Scientist: The target is integration host factor subunit beta from Candidatus Accumulibacter: MTMTMKTNDLIDLTTRITGIPEVFVRDAIETALLVIIDALAEDETVKLRGLGKFSVRRRLPMLGVIPGGELECSIKGPRVPHFSGAEKLQAELNLRRGG

The starting binder is a nanobody, numbered sequentially along the chain: QVQLVESGGGLVQPGGSLRLSCAASGSIGRVLRSGWYRQAPGKQRELVAHIRPDGRTNYADSVKGRFTISRDNAKNTVYLQMNSLKPEDTAVYYCNEKRLRRIGGPKGPLTAEDSWGQGTQVTVSS

Predicted complex (target, then binder):
Amino acid sequence: MTMTMKTNDLIDLTTRITGIPEVFVRDAIETALLVIIDALAEDETVKLRGLGKFSVRRRLPMLGVIPGGELECSIKGPRVPHFSGAEKLQAELNLRRGG
Amino acid sequence: QVQLVESGGGLVQPGGSLRLSCAASGSIGRVLRSGWYRQAPGKQRELVAHIRPDGRTNYADSVKGRFTISRDNAKNTVYLQMNSLKPEDTAVYYCNEKRLRRIGGPKGPLTAEDSWGQGTQVTVSS
Repeated sequence: MTMTMKTNDLIDLTTRITGIPEVFVRDAIETALLVIIDALAEDETVKLRGLGKFSVRRRLPMLGVIPGGELECSIKGPRVPHFSGAEKLQAELNLRRGG
Repeated sequence: QVQLVESGGGLVQPGGSLRLSCAASGSIGRVLRSGWYRQAPGKQRELVAHIRPDGRTNYADSVKGRFTISRDNAKNTVYLQMNSLKPEDTAVYYCNEKRLRRIGGPKGPLTAEDSWGQGTQVTVSS
């Protein structure tokens, strides 16, 4: 049993809640997602009030590529996305499941 | 698509100034980000500066205080004012824009596309 909200589901739900025509909601949401992606690609942090912080980190470099005296030639690990939830989100997750 | 044409490069003495221009033409898209990158011989292409539609800017540490990026939305042109030029600024400078395009009408997919200029040479030497 998998309950997954996909992008189109988010757009449809937002359209129903706001009453804004779907074409404008779709444009706004898809644009926001692309803005977030571009910001992360440029090593900017994206903080979304109430939700959390998106950032980019590097995994550790390979240690076997550092022979004596060649630290400057190390192979960098890949850049990966990271998410850190806001305090409000943490509280929301646990309050509703208390019962 | 979008075609980007750089101009304003050339040979200049240390301490001099240049102003690079990058004019966009072709199919209209919404600008997500405009920027300048540079590549010196034997080195990787590096960010120099970028500007977003709300006017927010970001600069490489090596150029802060000396270079200024700006955009004229009416002319679809981005500028890089380079002051106090140093020999280490010698490179090919590339204009880059990321633009949003909706493909196939109002319900088609929204894509983000990078466009790159052909580059303009900046040489700083006595």

Where does it sit?

Colleague: On a helical stretch of the target. Acidic D27, E30, D38 and E42, with E44 in the adjoining loop, flank a patch formed by T31, L34 and V35. All structures and outcomes here come from computer prediction, and none from an assay.

Scientist: L100I with K107D, both in CDR3: keep or toss, binding-wise?

Colleague: Keep; predicted binding improves, so this mutant becomes the parent for the next changes. Isoleucine rests against target T31 and L34 just as leucine does. Position 107 goes from grazing target E22 to grazing R26, whose backbone or side chain is now within hydrogen-bonding reach of binder P106. An acid may suit that basic neighbour, but neither change is tested alone.

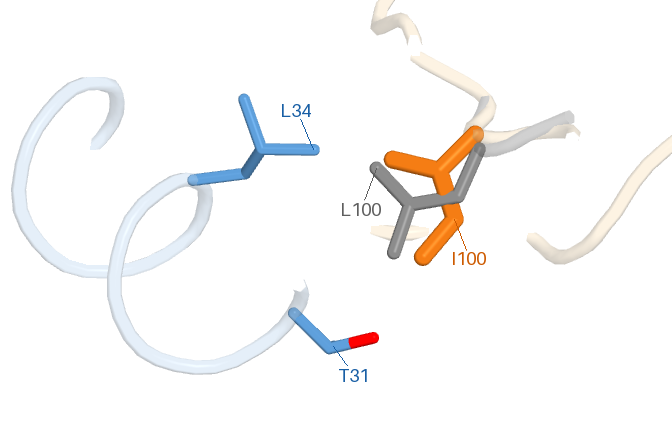
L100I beside target T31 and L34, with the old side chain gray, the new one orange and target residues blue. Each close-up shows one of several predicted models, with close polar atoms joined by dashes; a bond that most other predictions lack is treated as absent in the text.

Scientist: Would ordering R30Y with R52N give me a better binder than I have now?

Colleague: No, a far worse one is predicted, with no reliable placement on the target. In the parent, R30 in CDR1 forms a salt bridge with target D27, and R52 in CDR2 bridges to D38 and E44. Neutral replacements cannot pair charges with those acids, which probably explains the drop.

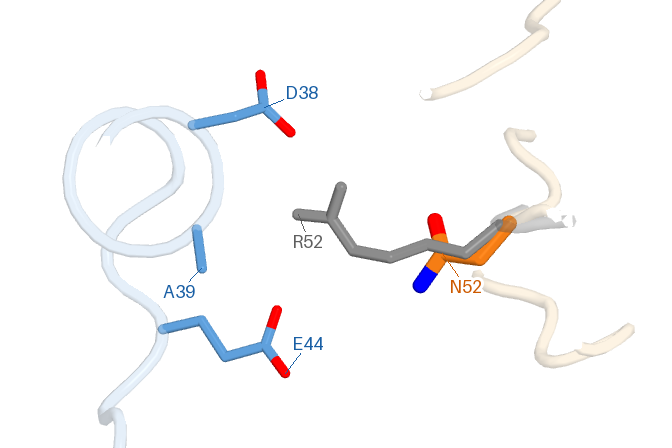
R52N with target D38, A39 and E44.

Scientist: With D54N and I100E, is binding tightened or loosened?

Colleague: Tightened, by the look of the prediction, and both carry forward. Position 54 in CDR2 makes no lasting contact either way. E100 gives up isoleucine's packing on target L34, but still lies against T31 and now hydrogen-bonds to it. That bond may offset the like charge of nearby target D27, though removing the acid at 54 could also help against this acidic surface.

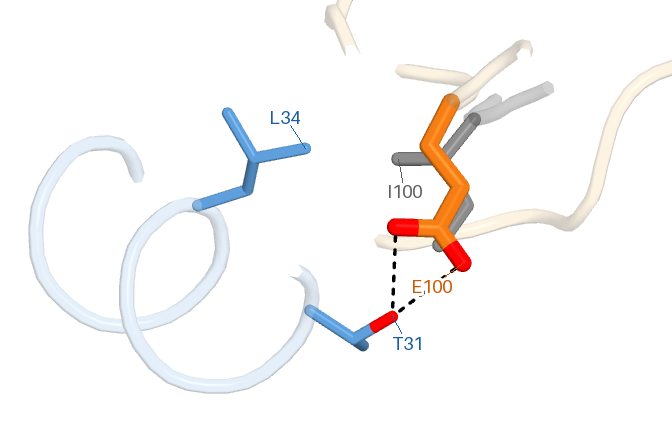
I100E with target T31 and L34.

Scientist: Statement: R52H with A112P would impair recognition of the target. True?

Colleague: True, predicted recognition is badly impaired. Arginine 52 bridges to target D38 and E44 and leans on A39, whereas the shorter, mostly neutral histidine only brushes D38. The nanobody shifts, and its R33 loses hold of target E42. Proline at 112 in CDR3 keeps alanine's contact with target L34, so I suspect the lost arginine.

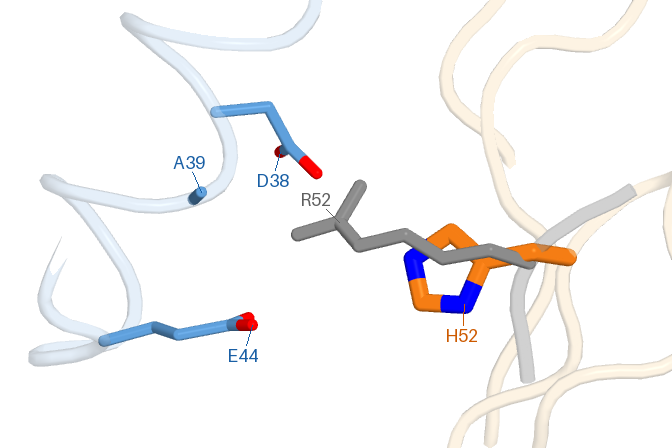
R52H with target D38, A39 and E44.

Scientist: Would R52F with L110N be a step backward?

Colleague: Yes, a long one in the prediction, which finds no dependable binding position. Phenylalanine has no charge to offer the acids that R52 engages. Meanwhile, L110 in CDR3 covers target E30, T31 and L34, and a small polar asparagine is probably a poor substitute there. Either loss could be responsible.

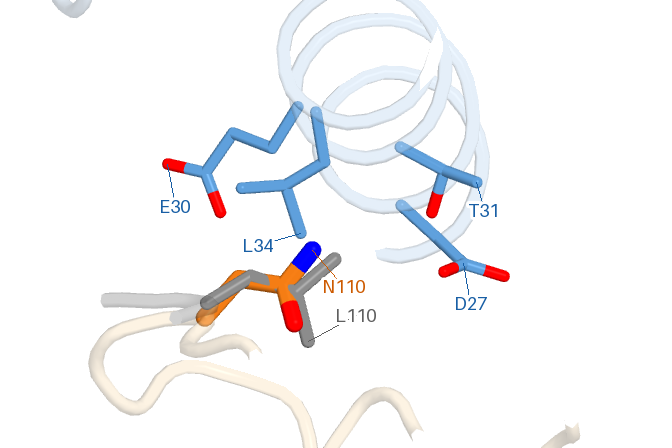
L110N with target D27, E30, T31 and L34.

Scientist: Is the K98Q, E100L mutant going to bind worse?

Colleague: Yes, it is expected to be much worse. K98 in CDR3 forms a salt bridge with target D38, which glutamine hardly reaches. Leucine at 100 still packs against target T31, but cannot hydrogen-bond to it. Binder L32 picks up contact with target V35 and D38, yet that apparently fails to replace the polar interactions.

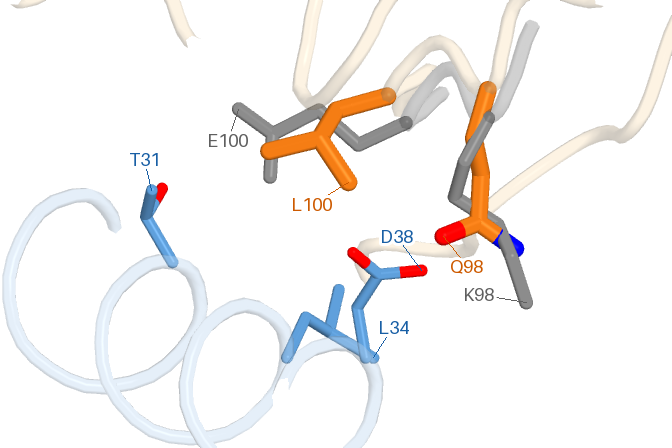
E100L and K98Q with target T31, L34 and D38.

Scientist: L32I with E100P: keep or toss?

Colleague: Toss; modelled binding worsens. At 32 in CDR1, leucine only skims the target, while isoleucine settles against L34, V35 and D38. Proline at 100, however, loses the hydrogen bond to target T31, and binder R102 loses its salt bridge to D27. Proline's rigid backbone may disturb CDR3 enough to outweigh the added packing.

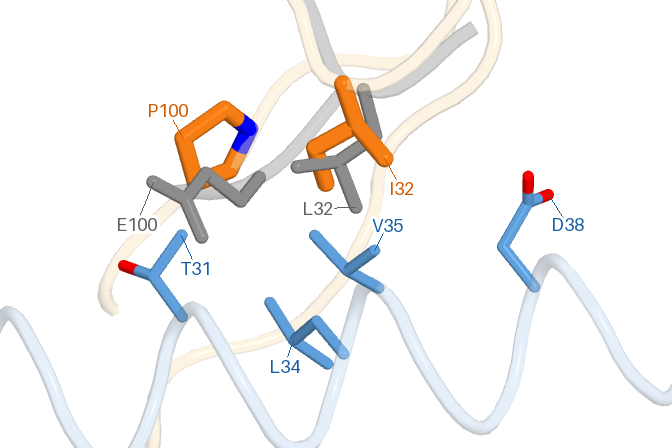
L32I and E100P with target T31, L34, V35 and D38.

Scientist: Would ordering R30G with T111A get me a better binder?

Colleague: No, a worse one, going by the prediction. Glycine has no side chain to replace the salt bridge from R30 to target D27. Position 111 in CDR3 merely grazes target L34 as either residue, although neighbouring A112 loses its packing there. The missing charge pair is the likelier cause.

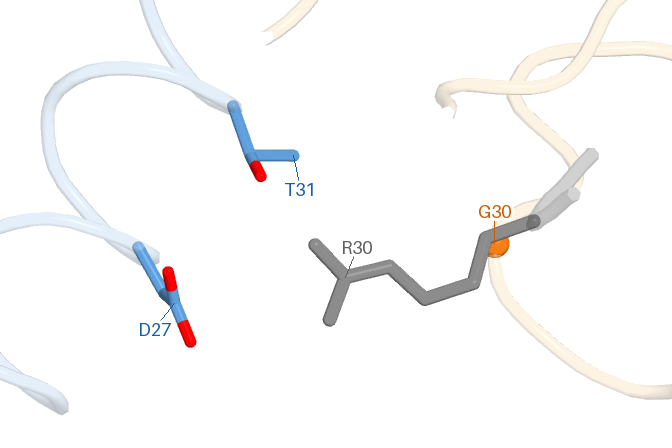
R30G with target D27 and T31.

Scientist: With L32N and P109R, is binding tightened or loosened?

Colleague: Greatly loosened in the model, with no trustworthy arrangement of the complex. The parent's L32 only lightly touches target T31, L34 and V35, and P109 in CDR3 has no regular contact, so the contacts do not explain this. These residues may help shape their loops.

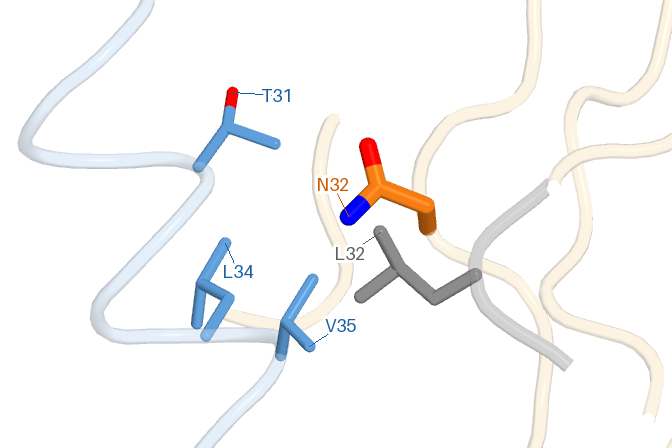
L32N with target T31, L34 and V35.

Scientist: Statement: H50N with D114G would impair recognition. True?

Colleague: Not true; predicted recognition improves, and this is the new parent. Histidine 50 in CDR2 hydrogen-bonds to target E44, whereas asparagine bonds to E42. Binder N58 takes up E44, and framework Y37 now packs against E42. That fuller network around the acids may be the benefit. Position 114 in CDR3 stays clear of the target, but shedding its negative charge could contribute.

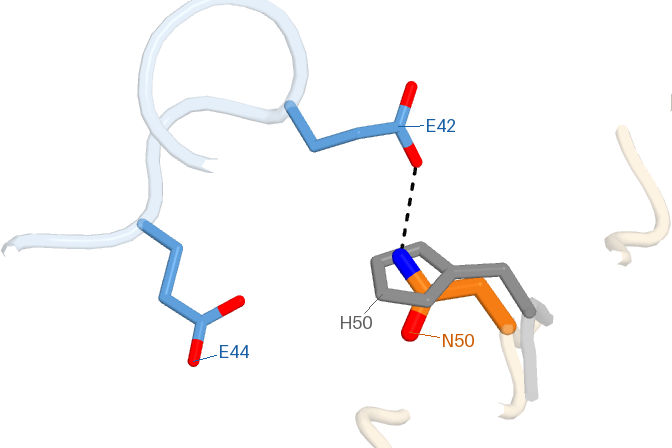
H50N with target E42 and E44.

Scientist: On this parent, would K98Q with E100L be a step backward?

Colleague: Yes, computed binding worsens, though less severely than on the earlier parent. Glutamine again forfeits the salt bridge to target D38. Leucine packs against both target T31 and L34 this time, but lacks glutamate's hydrogen bond. Extra nonpolar contact still seems insufficient compensation.

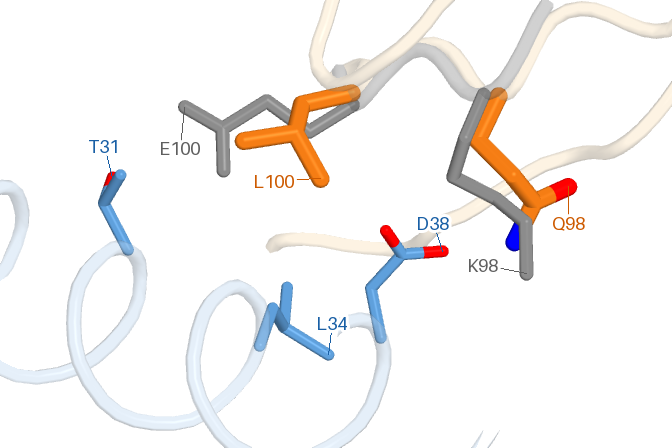
E100L and K98Q with target T31, L34 and D38.

Scientist: Is the D107S, A112P mutant going to bind worse?

Colleague: No, about equally in the prediction, so the parent stays. Serine drops the faint contact between D107 and target R26, and proline sits against target L34 as alanine does. Proline being tolerated here strengthens the suspicion that R52H did the damage in their shared mutant.

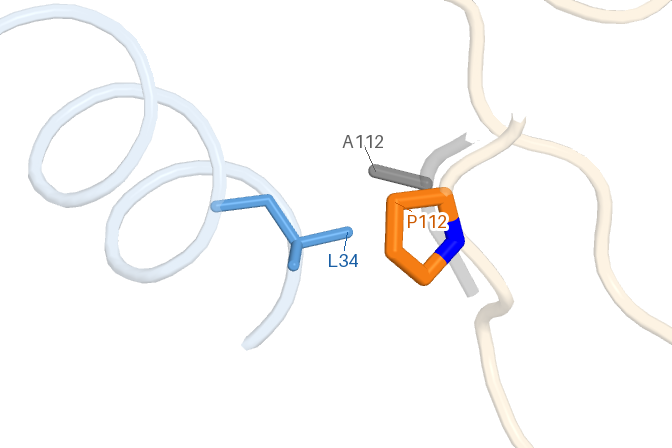
A112P with target L34.

Scientist: E100S with D107G: keep or toss?

Colleague: Either; predicted binding is essentially unaffected, and the parent is retained. Serine loses glutamate's packing and hydrogen bond at target T31, and glycine no longer brushes R26. Binder R30 now hydrogen-bonds to T31 instead, perhaps compensating. So glutamate at 100 appears replaceable, and the aspartate at 107 dispensable.

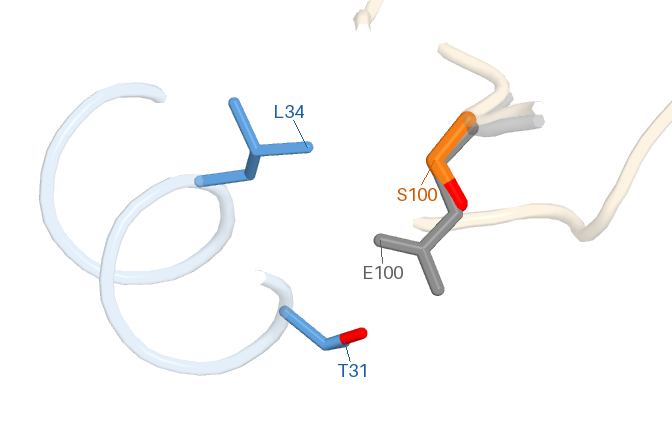
E100S with target T31 and L34.

Scientist: Would ordering L32M with E100D give me a better binder?

Colleague: No, the prediction is for a worse one. Methionine packs against target L34 and V35, which leucine only skims. Aspartate, shorter than glutamate, loses the contacts with target T31 while placing its charge near D27. Binder R30 again bonds to T31, but K98 loses its salt bridge to D38. That loss and the uncompensated repulsion could both count.

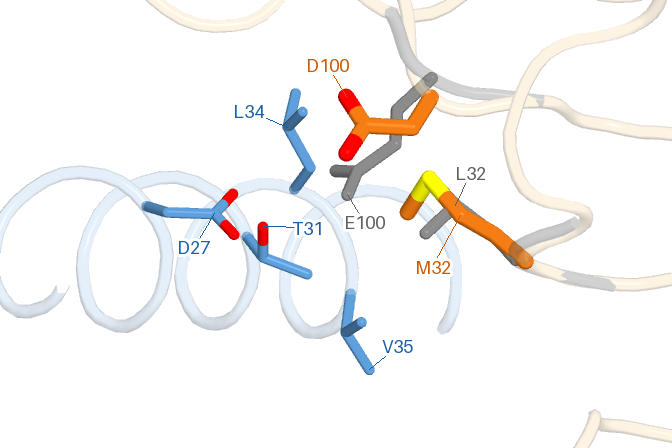
L32M and E100D with target D27, T31, L34 and V35.

Scientist: With R33S and K98D, is binding tightened or loosened?

Colleague: Sharply loosened, as modelled. R33 in CDR1 lies along target D38 and E42 and forms salt bridges with them, while serine manages only a hydrogen bond to D38. Aspartate at 98 turns attraction to D38 into repulsion. Binder R102 also parts from target D27. This acidic cluster seems to need positive partners.

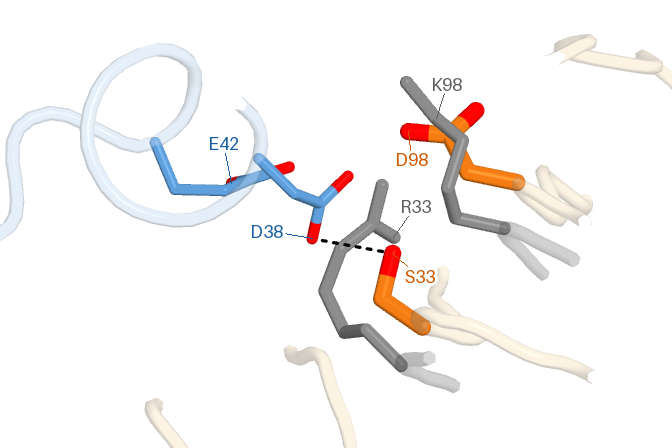
R33S and K98D with target D38 and E42.

Scientist: Statement: P53F with A112V would impair recognition. True?

Colleague: True, predicted recognition suffers heavily, and no convincing docked position emerges. P53 in CDR2 has no consistent target contact, and A112 rests on target L34. The contacts leave the cause open: phenylalanine might reshape the loop next to binder R52, or branched valine might fit poorly where alanine and proline are accommodated.

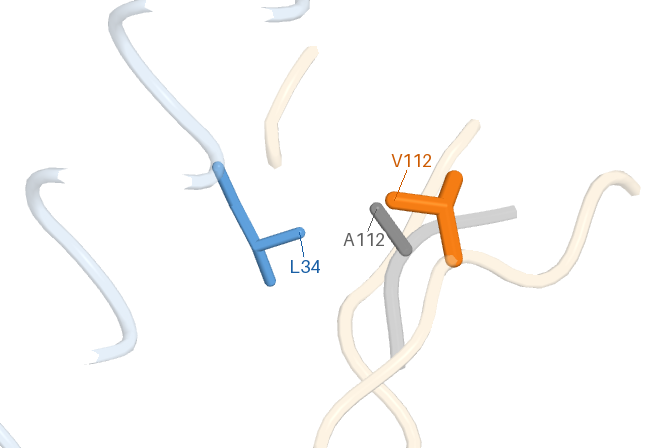
A112V with target L34.

Scientist: Which design comes out best overall?

Colleague: The one carrying H50N, D54N, L100E, K107D and D114G. It is predicted to bind far better than the start, with a confidently modelled interface: QVQLVESGGGLVQPGGSLRLSCAASGSIGRVLRSGWYRQAPGKQRELVANIRPNGRTNYADSVKGRFTISRDNAKNTVYLQMNSLKPEDTAVYYCNEKRERRIGGPDGPLTAEGSWGQGTQVTVSS

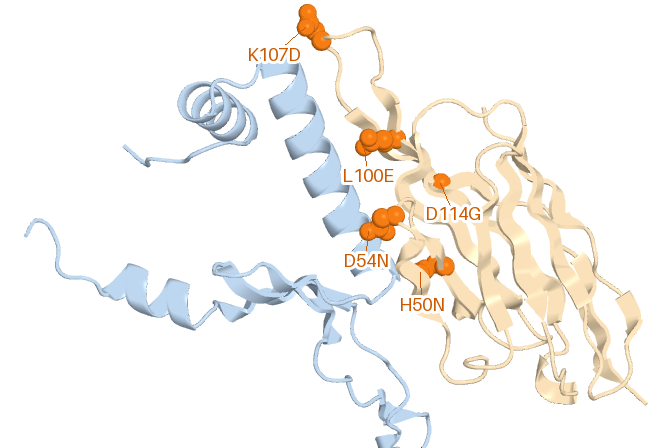
The whole final complex, with the target pale blue, the binder pale orange and side chains that differ from the start as orange spheres.

Scientist: So what does this target want from a binder?

Colleague: The predictions favor long, positively charged side chains facing its acids. Binder R33 and K98 meet target D38, with R33 also reaching E42. R52 spans D38 and E44, R56 joins at E44, R30 pairs with D27, and R102 with D27 and E30. Neutral hydrogen-bond donors complete the edge, with binder Y37 and N50 at target E42, and N58 at E44.

Over target L34, they favor nonpolar cover from leucine at 110 and a compact alanine or proline at 112. At 100, glutamate suits target T31, and serine looks tolerable.

They disfavor removing the positive charge at 30, 33, 52 or 98, putting an acid beside target D38, or trading salt bridges for extra packing. Even the lightly engaged L32, P53 and P109 deserve caution. Because every mutant combines changes, each single-position preference remains an inference.